# Nanobody mutations at the surface of a bacterial Dabb family protein

The target is a bacterial Dabb family protein, possibly a single domain of a longer chain. The site combines a helical face, a short loop and a neighbouring β-strand. The binder is a 122-residue nanobody, numbered sequentially along the chain rather than by an antibody scheme. All structures and outcomes here are computed predictions, untested by experiment.

Target sequence: MIKHVVFIKIKGAASDDEKLQDLKKLKEALDALAAQISQIKKFEVGINVSDSSSAYDLALIGEFDSKDDLETYRVHPEHKKVLDLISSIKGRTAVVDYEF

Starting nanobody: QVQLVESGGGSVQPGGSLRLSCVVSGYTFSIFAMGWFRQVPGKGLEWVSGILVSSGSTYYADSVKGRFTISQDNAKNTVYLQMNSLKPEDTAMYYCAARRLTEPGFDLEDYWGKGTQVTVSS

In silico complex, binder last:
């Protein structure tokens, strides 16, 4: 099985209110992928509540049966739309994929 | 357990319309999303449209956007897919699907109907 862990930090928001609205929009789009892509076996999206200097703004944790299923998710047309959304809000991502 | 029963499939000419129905019964606690997938024989399963239960937000694959409309009637535990401007490439077996999100593990469980055939041909 593959654990897919993603952290996202938004760099482009003009205000705290804009940042929160961008995060809610991103969370909605990510949650929708769980309905659209059958290869996703576990799925959690959370918005950060800490004010640590090392904190990111949003985390995604997903599980896939195999690397092939993770690749199917990665190239899925609906996932590409979410990548476009992340780019539009100047999101920076960090990713760890591991076997377990 | 969740049971899904589709209906409303059939044969139509190109440009025609059909309305698919999916009656949902059983234990629907924590159903996260409902929607429609389709499959042409010998090809993979394609997601068509869905509803997120919590927000009521609707989503569509690019191939059907503007032609298909998903809706729900909570009083009848029914999800609909209105299919307008049908094309020969819409010919497929259409499956209703539901996904349950269980906590604390955030496991996604799939439930599927047996399908209803849609055939678009002149």

In the starting model, the binder's CDR1 and CDR2 loops meet the target helix from Glu28 to Ala35, while CDR3 reaches the strand from Lys41 to Glu44. The nanobody framework touches target Gln36, Glu78 and Lys81.

## Round 1: p.Ile31Phe + p.Ser57Thr

p.Ile31Phe + p.Ser57Thr is predicted to make the nanobody a tighter binder than the starting design. Binder position 31 has no stable target contact with either side chain. Thr57 keeps the hydrogen bond that serine made to target Glu28, and its added methyl may steady the hydroxyl. Binder Leu108 also gains contact with target Ala34. Neither mutation can be credited alone, and both enter the running best.

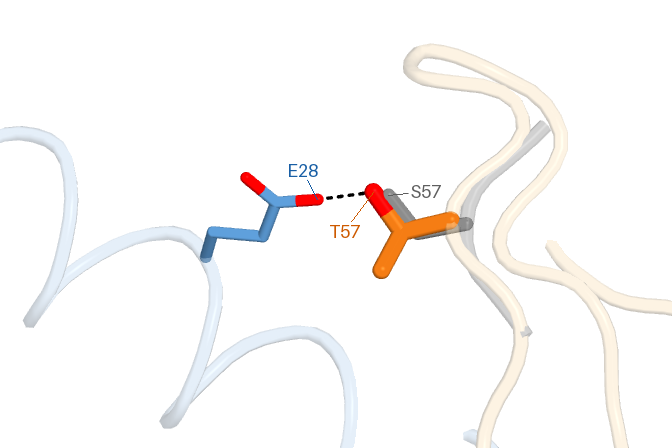
Close-up of p.Ser57Thr beside target Glu28, with the old side chain gray, the new one orange and the target blue. Each close-up shows one of several predicted models, with close polar atoms joined by dashes; the discussion ignores those that don't recur across predictions.

## Round 2: p.Arg99Lys + p.Leu108Ile

With p.Arg99Lys + p.Leu108Ile in place, the nanobody is predicted to bind better. In CDR3, Arg99 hydrogen-bonds to the target backbone at Ala34, Ile37 and Ile40, whereas Lys99 simply rests against Ala35. Ile108 retains leucine's contacts with target Ile40 and Lys41, including the backbone hydrogen bond to Lys41, but loses Ala34 and Phe43.

Binder Phe32 trades target Asp31 for Ala35, and binder Leu52 picks up target Glu28. A better fit along the helix may offset the lost bonds, though the contacts do not settle this. Both mutations carry forward.

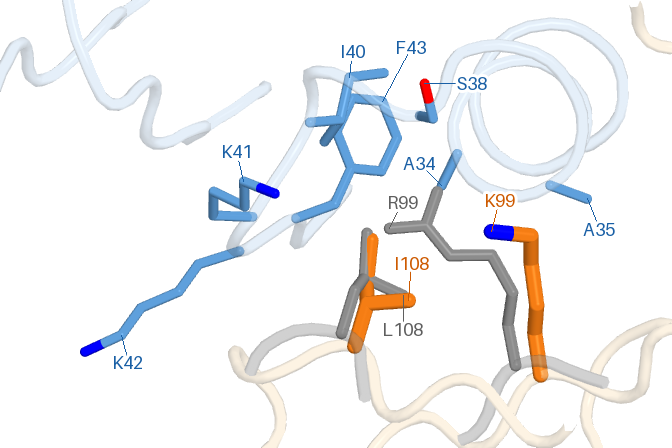
p.Arg99Lys and p.Leu108Ile with target Ala34, Ala35 and Ile40 to Phe43.

## Round 3: p.Tyr59Arg + p.Gly105Tyr

Swap in p.Tyr59Arg + p.Gly105Tyr and the predicted binding ends up much weaker. Arg59 in CDR2 still touches target Ala32, but a flexible, charged chain may cover that methyl group less well than a flat ring. Tyr105 in CDR3 only grazes target Lys42, where glycine had no lasting contact. These small differences leave the size of the drop unexplained, and the pair is discarded.

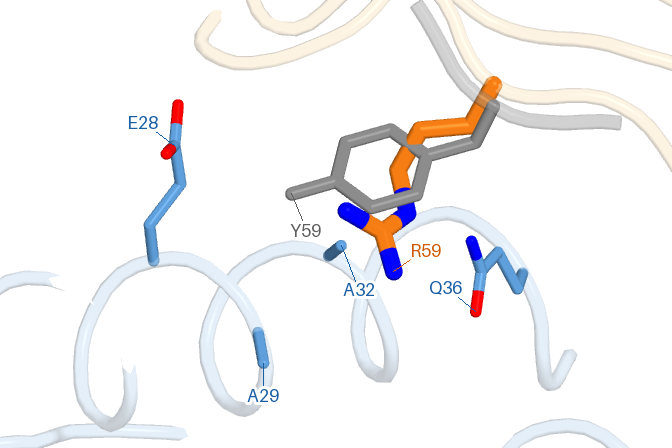
p.Tyr59Arg with target Glu28, Ala29, Ala32 and Gln36.

## Round 4: p.Thr57Val + p.Gly105Phe

Modelled binding deteriorates sharply after p.Thr57Val + p.Gly105Phe. Valine has threonine's shape without its hydroxyl, so binder position 57 still touches target Glu28 but cannot hydrogen-bond to it. Binder Leu52 loses contact with that glutamate too, and Phe105 merely brushes target Lys42. The missing bond is a reasonable suspect, although the ring at 105 could share the blame. The running best is unchanged.

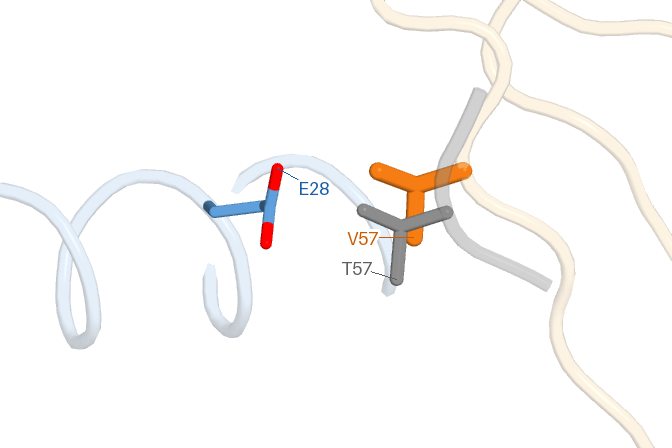
p.Thr57Val beside target Glu28.

## Round 5: p.Phe106Met + p.Ile108Glu

p.Phe106Met + p.Ile108Glu is expected to make the nanobody a far looser binder than the running best. Binder Phe106 and Ile108 pair backbone to backbone with target Phe43 and Lys41, much as an extra β-strand would, and also touch Glu44 and Ile40. The variant has no reliable placement on the target, so its contacts are unknown. A carboxylate beside the hydrophobic Ile40 could be costly. Neither mutation is kept.

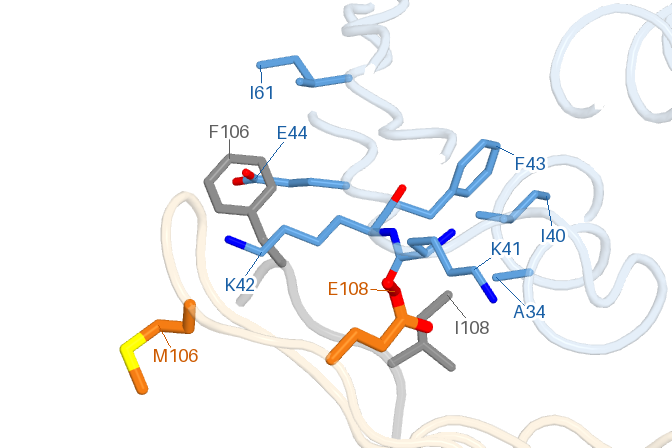
p.Phe106Met and p.Ile108Glu with target Ala34, Ile40 to Glu44, and Ile61.

## Round 6: p.Leu52Lys + p.Gly105Lys

With p.Leu52Lys + p.Gly105Lys, the nanobody is predicted to bind much worse. Leu52 in CDR2 lies against target Glu28 and Ala32, while Gly105 has no consistent partner. Lysine at 52 might seem to suit the glutamate, but it also brings charge to a spot that leucine fills with hydrocarbon. No dependable complex emerges to separate the two effects, and the running best stands.

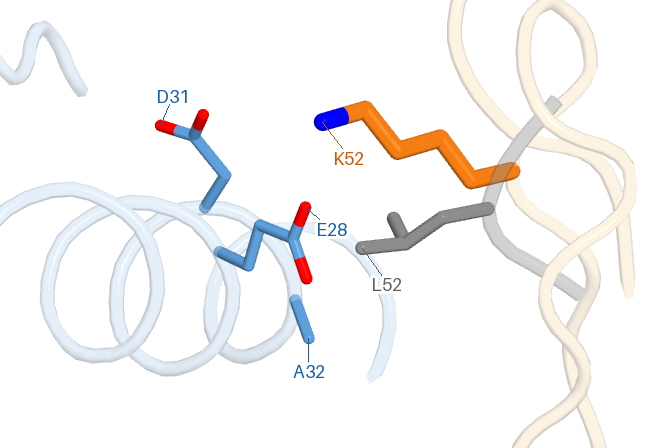
p.Leu52Lys with target Glu28, Asp31 and Ala32.

## Round 7: p.Phe32Ala + p.Phe106Asn

Introduce p.Phe32Ala + p.Phe106Asn and the nanobody is expected to be a far weaker binder. Binder Phe32 in CDR1 covers target Ala34 and Ala35, and Phe106 lies along target Glu44. The variant's position is too uncertain to read contacts from. Shrinking both residues probably removes too much nonpolar surface from helix and strand together. Both mutations are dropped.

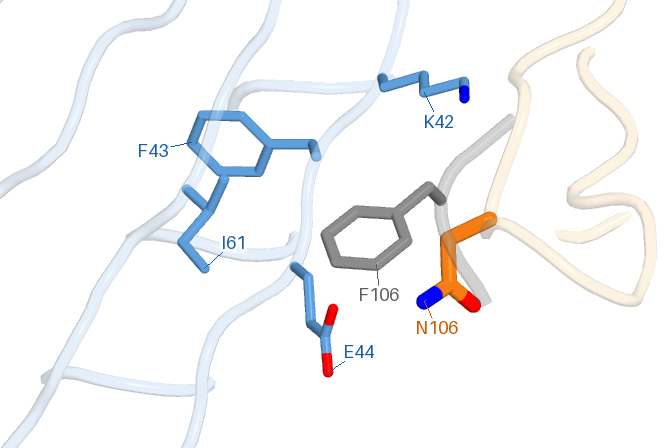
p.Phe106Asn with target Lys42, Phe43, Glu44 and Ile61.

## Round 8: p.Leu52Asp + p.Ser55Leu

Predicted binding falls steeply after p.Leu52Asp + p.Ser55Leu, and no trustworthy binding arrangement remains. Both CDR2 positions face target Glu28, which touches Leu52 and accepts a hydrogen bond from Ser55. Aspartate would bring a like charge close to it, and leucine has no hydroxyl to donate, so either change could be responsible. The pair is set aside.

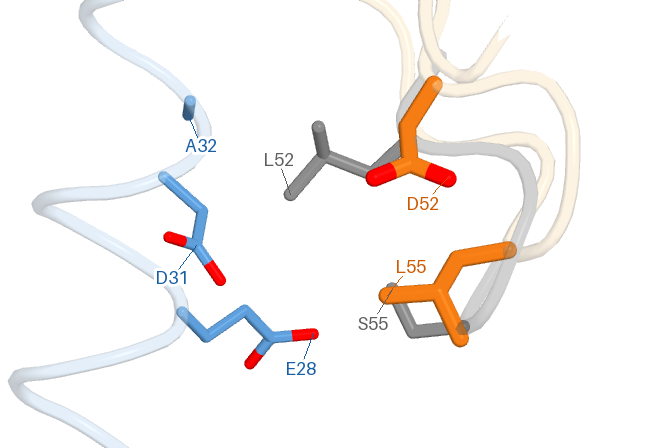
p.Leu52Asp and p.Ser55Leu with target Glu28, Asp31 and Ala32.

## Round 9: p.Gly105Trp + p.Ile108Glu

p.Gly105Trp + p.Ile108Glu greatly loosens computed binding relative to the running best. Tryptophan adds bulk at a binder position with no established contact, and glutamate replaces the isoleucine that meets target Ile40 and Lys41. As in round 5, a design with Glu108 cannot be placed with confidence. This suggests that the nearby lysine does not make the spot hospitable to an acid, though Trp105 may also contribute. Neither carries forward.

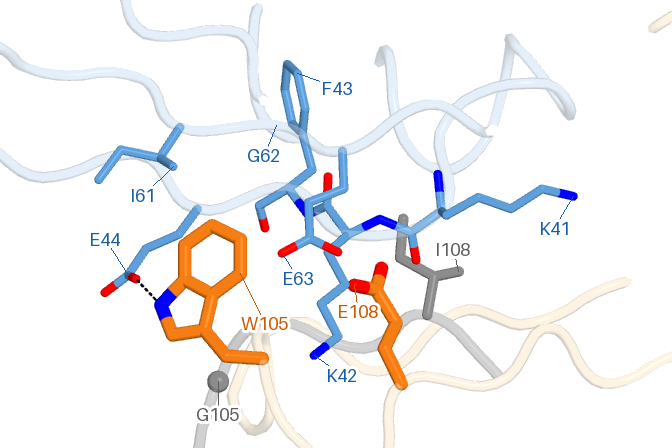
p.Gly105Trp and p.Ile108Glu with target Lys41 to Glu44 and Ile61 to Glu63.

## Round 10: p.Leu52Thr + p.Lys99Val

With p.Leu52Thr + p.Lys99Val in place, the nanobody is expected to bind far worse. Both replacements are shorter and β-branched. They may fail to reach the target helix, where binder Leu52 meets Glu28 and Ala32 and binder Lys99 meets Ala35. The model finds no convincing fit to confirm this, and the running best stays.

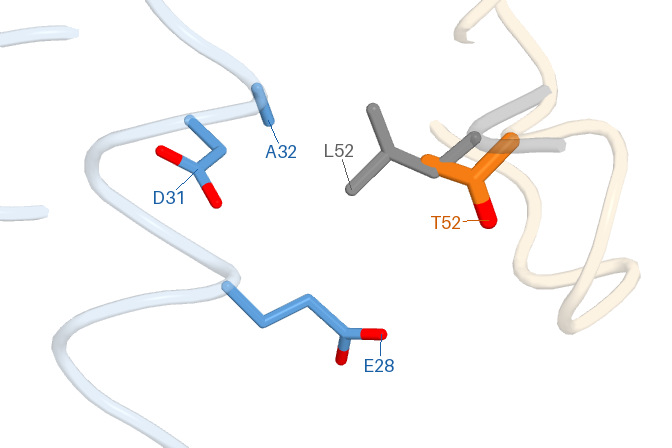
p.Leu52Thr with target Glu28, Asp31 and Ala32, the variant superimposed on the earlier design's pose.

## Round 11: p.Phe32Leu + p.Asp107Arg

Swap in p.Phe32Leu + p.Asp107Arg and the nanobody ends up a stronger predicted binder. Binder Leu32 lightly touches target Asp31, Ala34 and Ala35, where phenylalanine sat firmly on the two alanines. In CDR3, Arg107 stays against target Lys42 but gives up aspartate's salt bridge. The contacts do not explain the gain, but they suggest that neither the ring nor the salt bridge is essential. Both mutations join the running best.

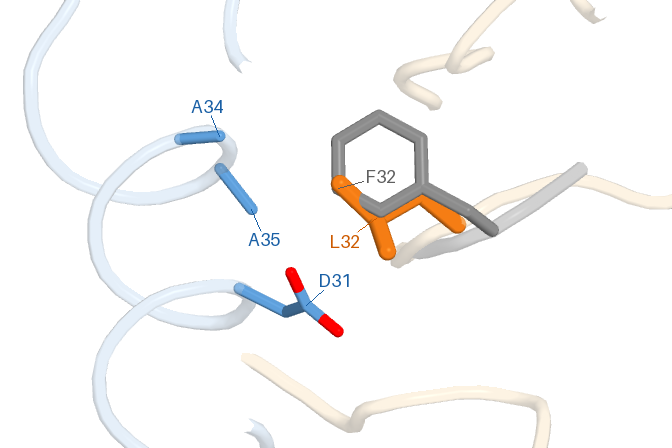
p.Phe32Leu with target Asp31, Ala34 and Ala35.

## Round 12: p.Phe106Met + p.Ile108Val

Computed binding worsens greatly after p.Phe106Met + p.Ile108Val. Both backbone hydrogen bonds to the target strand survive, and Met106 still touches target Glu44. However, Val108 is one carbon shorter than isoleucine and loses target Ile40 and Ala34, both of which Ile108 reaches in the running best. Backbone pairing alone appears insufficient, although the loss of the ring at 106 may matter too. The pair is rejected.

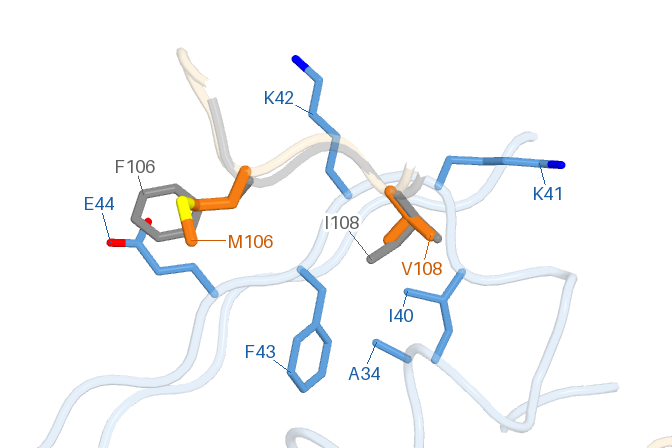
p.Phe106Met and p.Ile108Val with target Ala34 and Ile40 to Glu44.

## Round 13: p.Leu101Asn + p.Gly105Glu

p.Leu101Asn + p.Gly105Glu is predicted to make the nanobody a tighter binder than the running best. Leu101 in CDR3 only skims target Phe43, whereas the amide of Asn101 hydrogen-bonds to its backbone, which may secure the strand edge. Glu105, like glycine in the running best, has only marginal contact with target Lys42 and forms no salt bridge. Position 105 evidently need not be glycine. The new bond is the clearest change, though its effect is not isolated, and both mutations are kept.

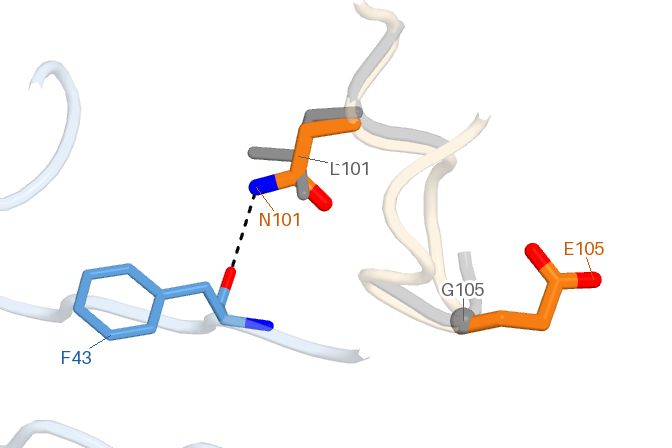
p.Leu101Asn and p.Gly105Glu with target Phe43.

## Round 14: p.Tyr59Met + p.Lys99Arg

With p.Tyr59Met + p.Lys99Arg, the nanobody is predicted to bind much less well. Arg99 regains its hydrogen bonds to the target backbone at Ala34, Ile37 and Ile40, and touches Ala34 and Ala35. Met59 makes only glancing contact with target Ala32 and Gln36, where tyrosine sat against Ala32. As in round 2, arginine's extra bonds belong to the less favored design, though here the lost ring could be the cause. Neither mutation is retained.

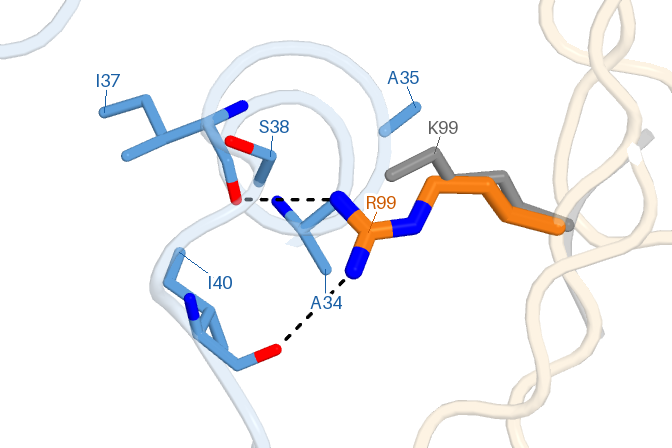
p.Lys99Arg with target Ala34, Ala35, Ile37, Ser38 and Ile40.

## Round 15: p.Tyr59Arg + p.Ile108Pro

Bring in p.Tyr59Arg + p.Ile108Pro and predicted binding ends up far weaker, with no well-defined complex. Proline lacks the backbone NH that strand pairing can require, so it may break the link between binder position 108 and target Lys41. It would also offer Ala34 and Ile40 less to touch. Arg59 again removes the ring from target Ala32. The running best holds.

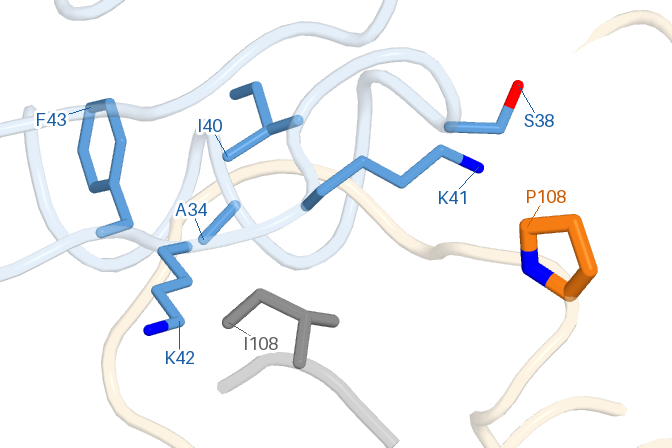
p.Ile108Pro with target Ala34, Ser38 and Ile40 to Phe43, the variant overlaid on the earlier design's pose.

## Round 16: p.Ser55Asp + p.Tyr59Ile

Modelled binding deteriorates severely after p.Ser55Asp + p.Tyr59Ile. Asp55 loses serine's hydrogen bond to target Glu28 and finds no other partner, perhaps because the carboxylates repel. Ile59 touches target Gln36 instead of Ala32. Binder Leu52 and Thr57 also let go of Glu28, so CDR2's hold seems to loosen as a whole. Binder Leu32 gains firmer contact with target Ala35, but this does not compensate, and the pair is dropped.

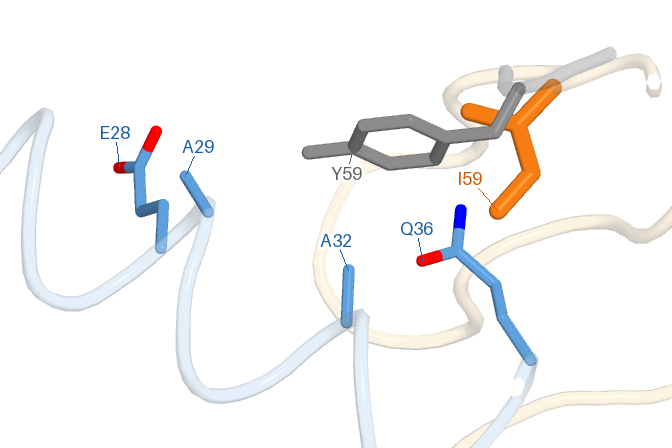
p.Tyr59Ile with target Glu28, Ala29, Ala32 and Gln36.

## Round 17: p.Ala33Asp + p.Thr57Leu

p.Ala33Asp + p.Thr57Leu is expected to make the nanobody a much looser binder than the running best. Ala33 in CDR1 just reaches target Ala35, a poor neighbour for a charged group. Leu57, like valine earlier, lacks the hydroxyl that bonds to target Glu28. Either could matter, but the variant has no credible placement to inspect, and it is not kept.

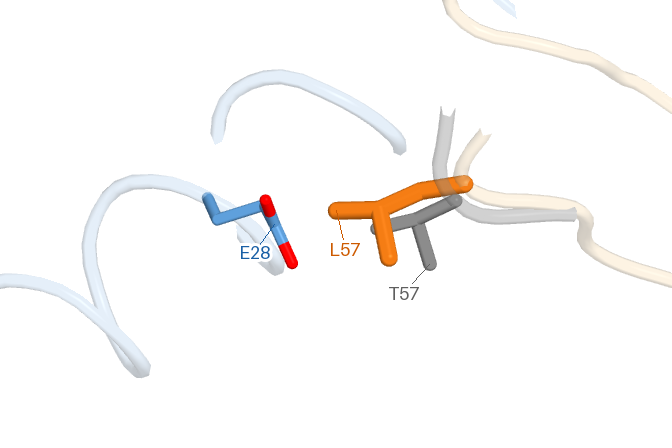
p.Thr57Leu beside target Glu28, the variant superimposed on the earlier design's pose.

## The best design and what the target wants

The best design comes from round 13 and carries p.Ile31Phe + p.Phe32Leu + p.Ser57Thr + p.Arg99Lys + p.Leu101Asn + p.Gly105Glu + p.Asp107Arg + p.Leu108Ile. It is predicted to bind far better than the starting nanobody, with a confidently modelled interface.

Final sequence: QVQLVESGGGSVQPGGSLRLSCVVSGYTFSFLAMGWFRQVPGKGLEWVSGILVSSGTTYYADSVKGRFTISQDNAKNTVYLQMNSLKPEDTAMYYCAAKRNTEPEFRIEDYWGKGTQVTVSS

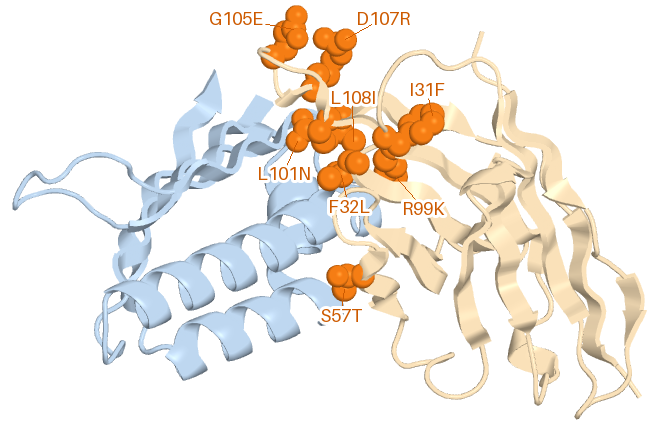
The whole final complex, with the target pale blue, the binder pale orange and side chains that differ from the start as orange spheres.

Because mutations came in pairs, preferences at single positions are inferences. On the helix, the predictions favor hydroxyls at binder positions 55 and 57 to bond with target Glu28, and Leu52 and Tyr59 to cover target Ala32. Binder Leu32 and Lys99 suit target Ala34 and Ala35. The framework contacts were never varied: Trp47 meets target Gln36 and Glu78, and Asp62 forms a salt bridge with Lys81 despite lying near Glu78.

Along the strand, the predictions favor backbone pairing from binder Phe106 and Ile108, with a hydrophobic side chain at 108 long enough to reach target Ile40. They also favor Asn101 bonding to the backbone of target Phe43. Glu105 and Arg107 are both accommodated, with no salt bridge needed to target Lys42.

The changes to avoid, on these predictions, are removing the hydroxyls or adding acids near target Glu28, putting polar or charged residues at binder position 52, and replacing the rings at 59 and 106. Glutamate, valine or proline at 108 and aromatic residues or lysine at 105 also appear only in designs predicted to bind far worse.